# Substitutions in an antibody against D-ribose pyranase

Our target is D-ribose pyranase from Pseudomonas fluorescens: MKKTPLLNVALSRLIASLGHGDVVVIGDAGLPVPPGVELIDLALTHGVPDFVSTLKVVLSEMQVESHALAKEIFDKQPTALSTLDELNDEGSLGRRDLLSHEQFKVLSRQARAIVRTGECQPYCNIVLVAGVTF

Our starting antibody Fv, numbered sequentially along each chain: VH: QVQLVQSGAEVKKPGASVKVSCKASGYTFTYYYINWVRQAPGQGLEWMGDIDPYSGRTQYDKKFQGRVTMTRDTSISTAYMELSRLRSDDTAVYYCARTLWIDVPDEDGQVWGQGTTVTVSS VL: DIQMTQSPSFLSASVGDRVTITCRASQGISNKLAWYQQKPEKAPKRLIYAASDLESGVPSRFSGSGSGTEFTLTISSLQPEDFATYYCQQHFNNTITFGQGTKLEIK

Co-folded model of the target and the binder:
């Protein structure tokens, strides 16, 4: 059994299988899932699991070279935003891009997988781009 | 209209410093990285570094580490690049550019400043 | 440090010609390569990102291919407005490097 906080089998399999440049999306309960993209649906009920807890667990195992957020997150100011800024300042998320809704959808269609949380606050969605360990 | 407008041409002596400004308009300044790229006469493009205007965090190419400082003033949507201890081979056009790191189509087109010519001569 | 080497450095061609410019990375960079076009006294313009994806508004005669360490820009039938200098640019592992450029001139 792994000593890390990541216990979910589907997430563990996903992260172990990532190649450089692979895209993973972690999103709120309302995030659309494009046809043909693998869904890892963690949503149990409203707010469970929350976006931030899910993100931190994924980051405990995943090397990230860059991330993207929808621009609207700065208008809506979900509580996750302060944590996203802390992680960004620490370098855990690599470089940040802010995308329009349409640009975000382009990346979602290319995602290796989408991880859906129970998060109810709007615009709690993040694109993670896998980095290299070597 | 999204645009970056740079400060005017400068003539400097060796050993001096130059500070080039890049004023953004038509978009939210803190949402995009500002890159600095230079081009010596008859030469190729050379990336110098970037700044995240939201956090102020910078990254410099190692060639310029120790001589370049990139800053910003979010109250006037302006980024700055300062290069110290100038040499004659620092003579170049200096560009600022707003770019995305992630590979997506650019909805506003690539946004570059018009360039600032810096001439270093005795 | 990731070095980007373009070839040829200079290319002379006629309108209607098919032109190929190559770019070699000193290490694997996946598909993290862009192609830029620059005309005299103008800022560069991105034509291609992610090695092969065409920027909006770029004519379909431009195409990109490759991954890893070798990349190619192809112009299938040169037009008068295509005479310019072309640069590859990598953005792998939080670094950015331009190739030295390829000047494409009219024969």
């Amino acid at each position: 059994m792994k000593k890390t906080p990541l216990l979910n089998v589907a997430l563990s399999r996903l992260i172990a299988s990532l190649g450089h440049g692979d895209v993973v999306v972690i999103g709120d309960a309302g995030l659309p899932v494009p046809p043909g993209v693998e869904l890892i649906d963690l949503a149990l009920t409203h707010g469970v699991p929350d976006f931030v807890s899910t993100l931190k667990v994924v980051l405990s195992e995943m090397q990230v070279e860059s991330h993207a957020l929808a621009k609207e997150i700065f208008d809506k100011q979900p509580t996750a935003l302060s944590t996203l800024d802390e992680l960004n300042d620490e370098g855990s998320l690599g470089r940040r891009d802010l995308l329009s809704h349409e640009q975000f959808k382009v990346l979602s269609r290319q995602a290796r997988a989408i991880v859906r949380t129970g998060e109810c606050q709007p615009y709690c969605n993040i694109v993670l781009v896998a980095g290299v360990t070597f | 209209q999204v645009q970056l407008v740079q400060s005017g041409a400068e003539v400097k002596k060796p050993g001096a410093s130059v500070k080039v400004s890049c004023k953004a308009s038509g978009y939210t300044f803190t949402y995009y990285y500002i890159n600095w790229v230079r081009q010596a006469p008859g030469q190729g493009l050379e990336w110098m570094g970037d700044i995240d205007p939201y956090s102020g965090r910078t990254q410099y190419d190692k060639k310029f580490q120790g001589r370049v400082t990139m800053t910003r003033d979010t109250s006037i949507s302006t980024a700055y690049m300062e290069l110290s201890r100038l040499r004659s081979d620092d003579t170049a056009v200096y560009y600022c550019a707003r770019t995305l790191w992630i590979d997506v189509p650019d909805e506003d087109g690539q946004v570059w400043g018009q360039g600032t010519t810096v001439t270093v001569s005795s | 440090d990731i070095q980007m080497t373009q070839s040829p450095s200079f290319l002379s061609a006629s309108v209607g010609d098919r032109v190929t410019i190559t770019c070699r990375a000193s290490q694997g960079i996946s598909n993290k390569l862009a192609w830029y076009q620059q005309k005299p006294e103008k800022a560069p313009k991105r034509l291609i990102y992610a090695a092969s994806d065409l920027e909006s508004g770029v004519p379909s005669r431009f195409s990109g291919s490759g991954s890893g360490t070798e990349f190619t820009l192809t112009i299938s039938s040169l037009q008068p407005e295509d005479f310019a200098t072309y640069y590859c640019q990598q953005h792998f592992n939080n670094t950015i490097t331009f190739g030295q450029g390829t000047k494409l001139e009219i024969k």

Every structure and binding outcome here is a computer prediction, not a measurement.

## Heavy-chain Y31->D

We begin with heavy-chain Y31->D, and predicted affinity is lower. This CDR-H1 tyrosine lies against target K71, F74 and L98. Aspartate loses F74, and elsewhere the salt bridge from heavy-chain D50 to target R95 disappears. A negative charge beside a lysine sounds attractive, but this patch seems to prefer a broad ring. The starting design remains our baseline.

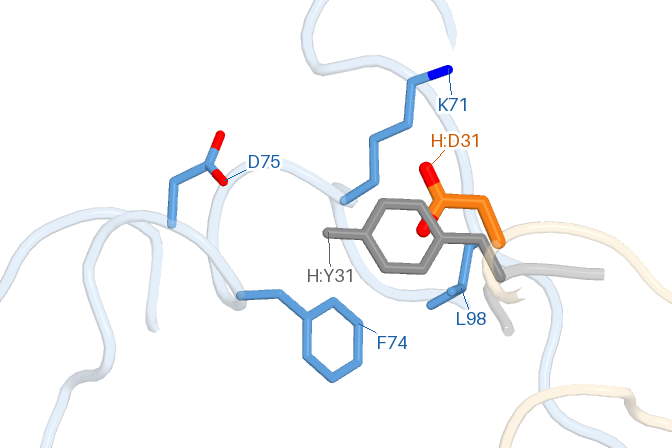
Heavy-chain Y31->D, with the old side chain gray, the new one orange, and target K71, F74, D75 and L98 blue. In every panel, a dashed line is a polar contact in that particular model; the text counts only contacts that most of the models share.

## Heavy-chain I102->M

With heavy-chain I102->M, in CDR-H3, predicted affinity is higher. Isoleucine contacts target H67, A68, D97, L107 and V129, and its backbone hydrogen-bonds to D97. Methionine keeps all of that and also reaches target S66, perhaps because a flexible, unbranched chain settles in more easily. This becomes the baseline.

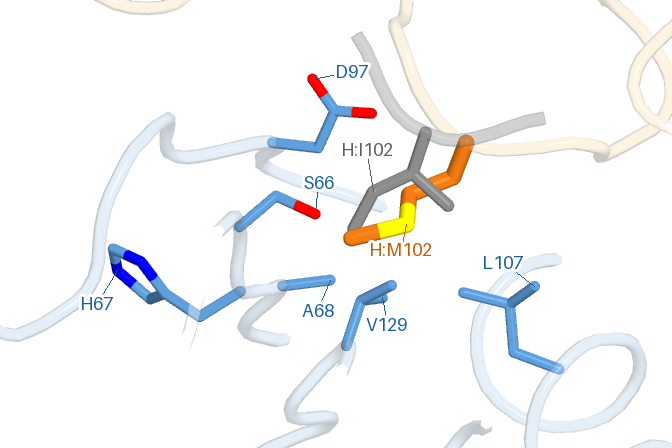
Heavy-chain I102->M among target S66, H67, A68, D97, L107 and V129.

## Heavy-chain V104->W

Heavy-chain V104->W gives far lower predicted affinity. Valine, also in CDR-H3, nestles against target L99 and the helix residues Q103, V106 and L107. Tryptophan trades Q103 and V106 for target D97, and the salt bridge to target R95 is lost. The indole is probably too bulky for this helix face, so we keep valine.

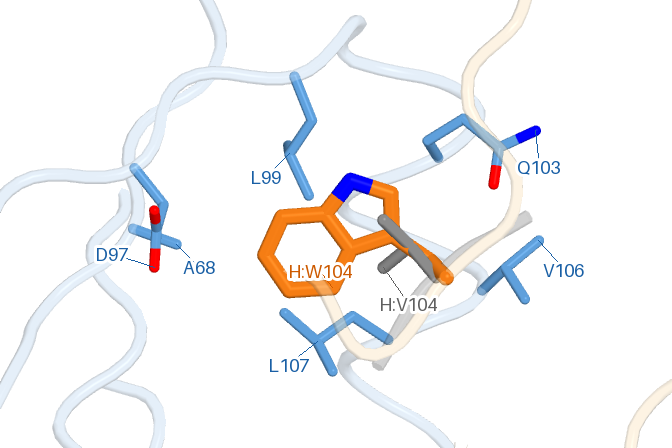
Heavy-chain V104->W with target D97, L99, Q103, V106 and L107.

## Heavy-chain E107->Q

Predicted affinity is essentially unchanged by heavy-chain E107->Q. This CDR-H3 glutamate hydrogen-bonds to target S100 and touches Q103, whereas neutral glutamine makes no lasting contact. Those interactions apparently add little, perhaps because water competes for them. The baseline keeps glutamate.

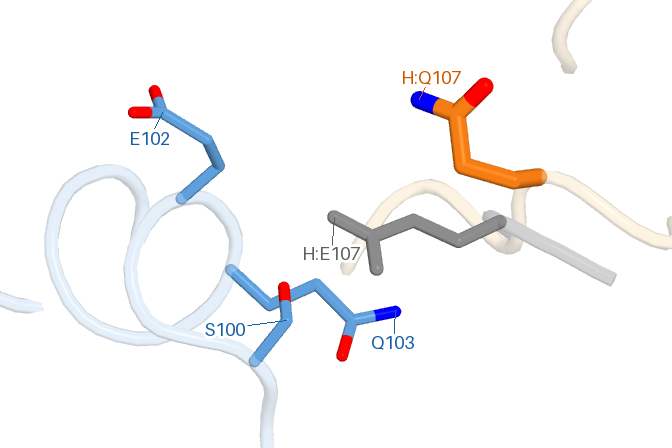
Heavy-chain E107->Q near target S100, E102 and Q103.

## Heavy-chain D106->N

Next door, heavy-chain D106->N yields slightly higher predicted affinity. Both side chains only graze target Q103. We have removed a negative charge while preserving shape, but the contacts do not explain the small gain. We carry asparagine forward.

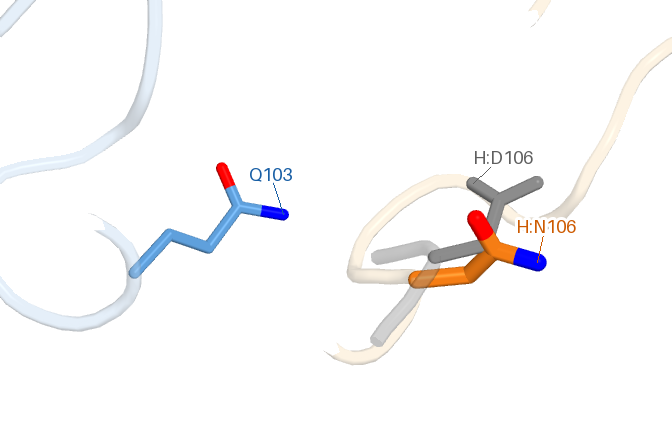
Heavy-chain D106->N beside target Q103.

## Heavy-chain Y31->L + light-chain N31->H

For heavy-chain Y31->L + light-chain N31->H, predicted affinity is lower. In this baseline, the tyrosine touches target F74 and L98; leucine touches K71 and L98. The histidine, in CDR-L1, brushes target Q110, where asparagine had no stable partner. Heavy-chain Y32 also loses its hydrogen bond to target K71. Losing F74 may matter again, although we cannot separate the substitutions. Neither is kept.

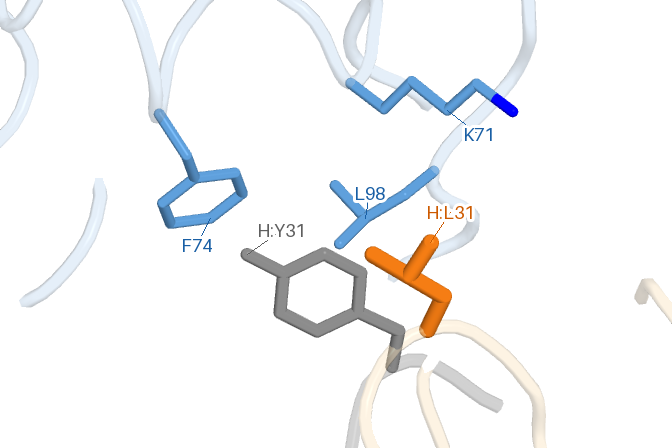
Heavy-chain Y31->L with target K71, F74 and L98.

## Heavy-chain W101->R + light-chain K32->R

Now take heavy-chain W101->R + light-chain K32->R: predicted affinity is higher. In CDR-H3, tryptophan rests against target R95. Arginine retains the backbone hydrogen bond to target D97 but puts a positive charge near R95, normally a liability. In CDR-L1, lysine only skims target G21, while arginine hydrogen-bonds to its backbone. Light-chain F92 and N94 also gain contact with target G21 and R95, respectively. Closer light-chain engagement may outweigh the repulsion, but the result belongs to the pair, and both enter the baseline.

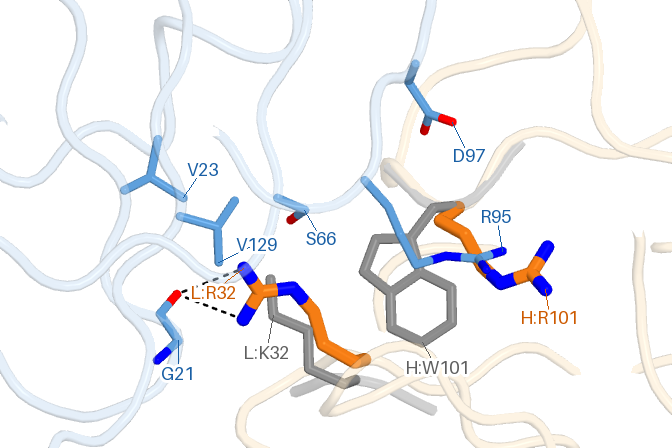
Heavy-chain W101->R + light-chain K32->R with target G21, V23, S66, R95, D97 and V129.

## Heavy-chain T28->N

Heavy-chain T28->N leaves predicted affinity about the same. Neither polar side chain engages the target from this CDR-H1 position, and the contacts that shift elsewhere bring no evident net benefit. Threonine stays.

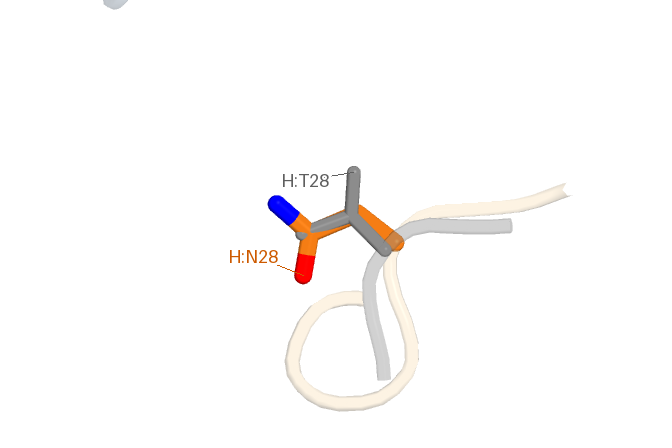
Heavy-chain T28->N, with no target residue near enough to draw.

## Light-chain F92->N

Predicted affinity is lower with light-chain F92->N. This CDR-L3 ring covers target H20 and G21, while the smaller, polar asparagine scarcely reaches H20. Light-chain R32 also loses its hydrogen bond to the target G21 backbone, suggesting that the ring helps seat the neighboring loop. We keep phenylalanine.

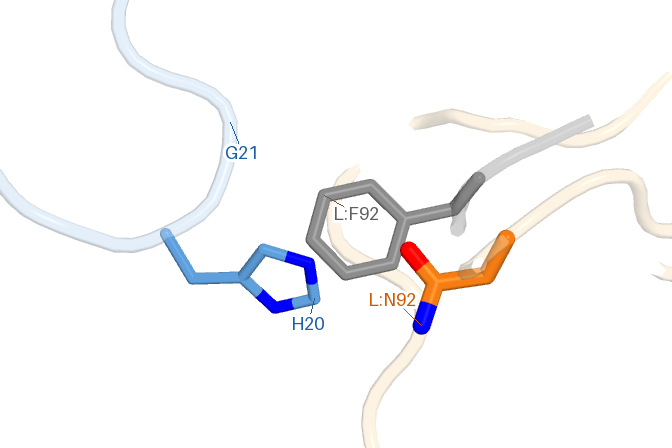
Light-chain F92->N beside target H20 and G21.

## Light-chain N93->S

Light-chain N93->S makes no appreciable difference to predicted affinity. Asparagine, also in CDR-L3, touches target H20, and the shorter serine loses that contact. Gains elsewhere, such as heavy-chain V104 meeting target L107, may compensate. The baseline stands.

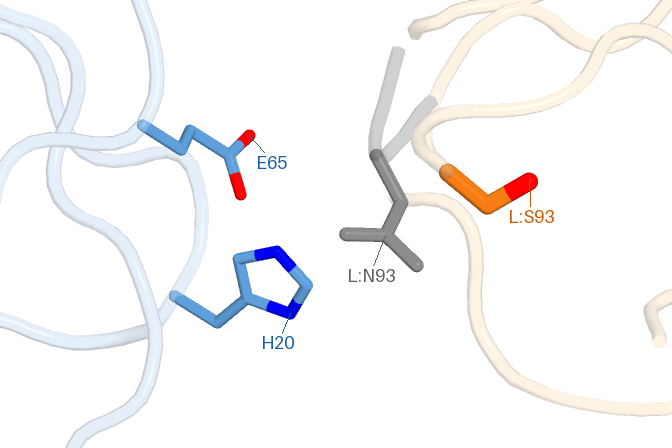
Light-chain N93->S near target H20 and E65.

## Heavy-chain L100->F

Back in CDR-H3, heavy-chain L100->F gives higher predicted affinity. Leucine contacts target D97 and L99, yet the larger phenylalanine has no persistent target partner. The interface rearranges: heavy-chain V104 gains target L107, heavy-chain R101 loses its backbone bond to target D97, and heavy-chain M102 leaves target S66 and H67. These contacts do not account for the improvement. Phenylalanine joins the baseline.

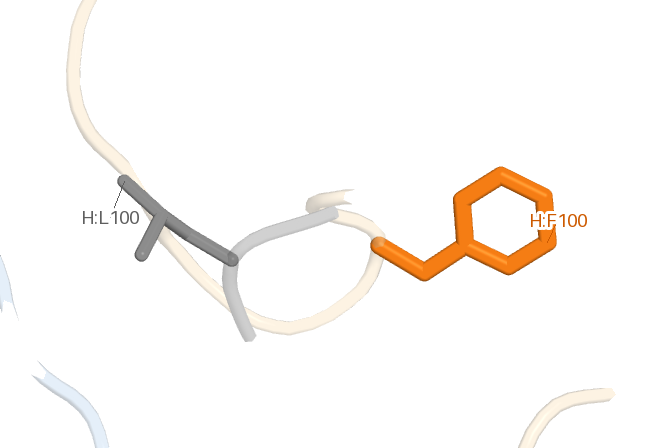
Heavy-chain L100->F, with the old binder overlaid on the new pose and no target residue near enough to draw.

## Heavy-chain M102->F

The heavy-chain M102->F variant has lower predicted affinity. Methionine now touches only target L99, whereas phenylalanine reaches target S66, H67, A68, D97, L107 and V129. So wider contact need not help. Fitting a rigid ring here might strain the loop, though the contacts alone cannot tell us. Methionine stays.

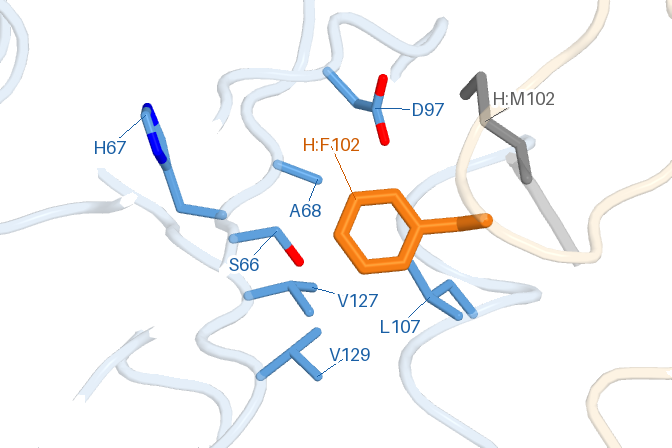
Heavy-chain M102->F among target S66, H67, A68, D97, L107 and V129.

## Heavy-chain R101->W + light-chain N93->G

Combine heavy-chain R101->W + light-chain N93->G, and predicted affinity is lower. Tryptophan still touches target R95, removes the like-charge pairing and restores the backbone bond to target D97. Glycine gives up asparagine's hydrogen bond and contact with target H20, bonding instead to target R95 through its own backbone. Meanwhile, heavy-chain Y31 loses target F74, heavy-chain D50 loses its salt bridge, and light-chain N94 loses its bond to the target E65 backbone. Those losses may dominate, but we cannot blame either substitution alone. We keep neither.

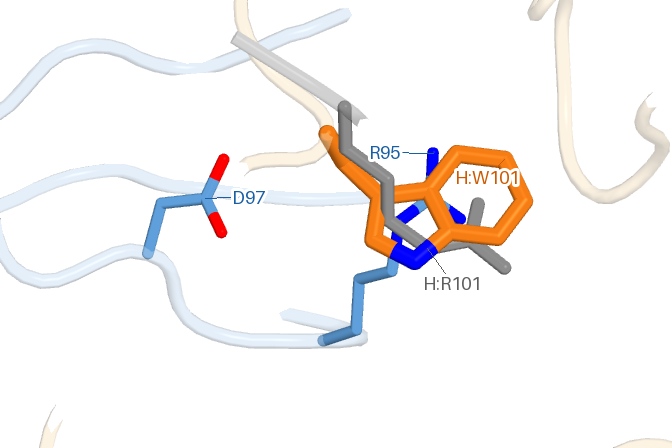
Heavy-chain R101->W beside target R95 and D97.

## Heavy-chain V104->A + heavy-chain E107->H

With heavy-chain V104->A + heavy-chain E107->H, predicted affinity is far lower. Valine spans target Q103, V106 and L107; alanine reaches only Q103. Histidine still touches target Q103 but lacks glutamate's hydrogen bond to S100. Heavy-chain P105 also loses target V106. Since the S100 bond seemed dispensable earlier, lost hydrophobic contact is the likelier cause, though this variant does not isolate it. The baseline is unchanged.

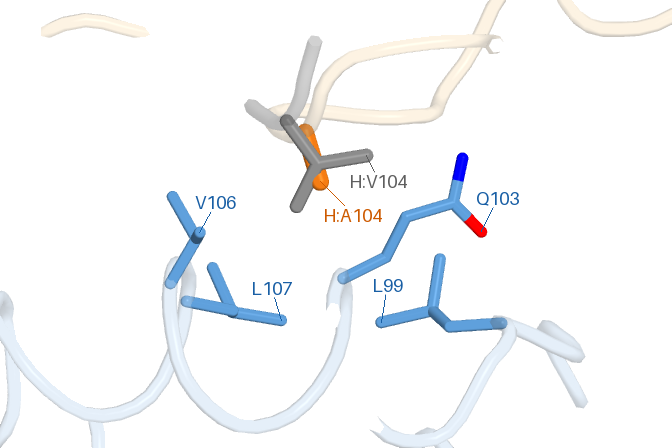
Heavy-chain V104->A with target L99, Q103, V106 and L107.

## Heavy-chain Y31->G

Heavy-chain Y31->G results in lower predicted affinity. Where tyrosine covers target K71, F74 and L98, glycine has no side chain and only grazes L98. Heavy-chain Y32 gains target L98 but loses its hydrogen bond to target K71. Again the ring appears useful, and we retain it.

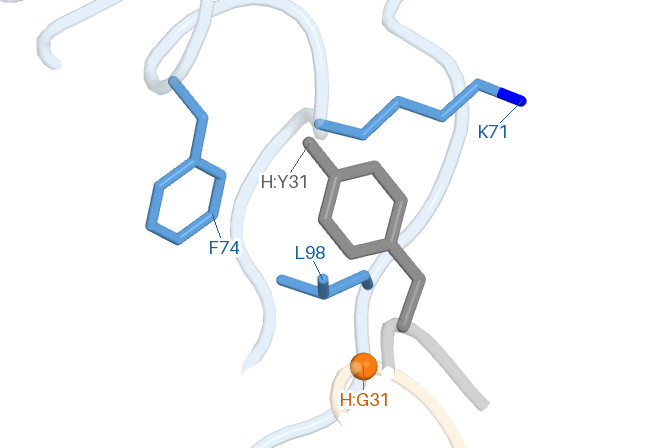
Heavy-chain Y31->G with target K71, F74 and L98.

## The substitutions carried forward

Our best design carries heavy-chain L100->F + W101->R + I102->M + D106->N and light-chain K32->R. Its predicted affinity is far higher than at the start, and its interface is modelled with confidence.

Its sequence: VH: QVQLVQSGAEVKKPGASVKVSCKASGYTFTYYYINWVRQAPGQGLEWMGDIDPYSGRTQYDKKFQGRVTMTRDTSISTAYMELSRLRSDDTAVYYCARTFRMDVPNEDGQVWGQGTTVTVSS VL: DIQMTQSPSFLSASVGDRVTITCRASQGISNRLAWYQQKPEKAPKRLIYAASDLESGVPSRFSGSGSGTEFTLTISSLQPEDFATYYCQQHFNNTITFGQGTKLEIK

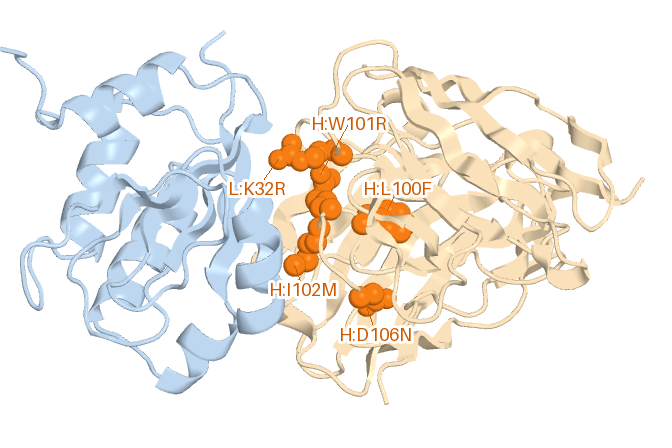
The final complex, with the target pale blue, the binder pale orange and side chains that differ from the start as orange spheres.

So what does this target want? The predictions favor a compact hydrophobic valine at heavy-chain 104, against the target helix bearing Q103, V106 and L107. They also favor aromatic rings at heavy-chain 31, over target K71, F74 and L98, and at light-chain 92, over target H20 and G21.

Within the heavy chain's CDR-H3, they prefer flexible methionine at 102 and, for unclear reasons, phenylalanine at 100 and, slightly, asparagine at 106. Arginines at heavy-chain 101 and light-chain 32 are supported as a pair. The salt bridge from heavy-chain D50 to target R95 looks worth preserving, although no variant tests it directly.

The predictions argue against tryptophan at heavy-chain 104, and probably alanine too, against phenylalanine at heavy-chain 102, and against removing the rings at heavy-chain 31 and light-chain 92. Conservative polar substitutions at heavy-chain 28 and 107 or light-chain 93 are expected to matter little.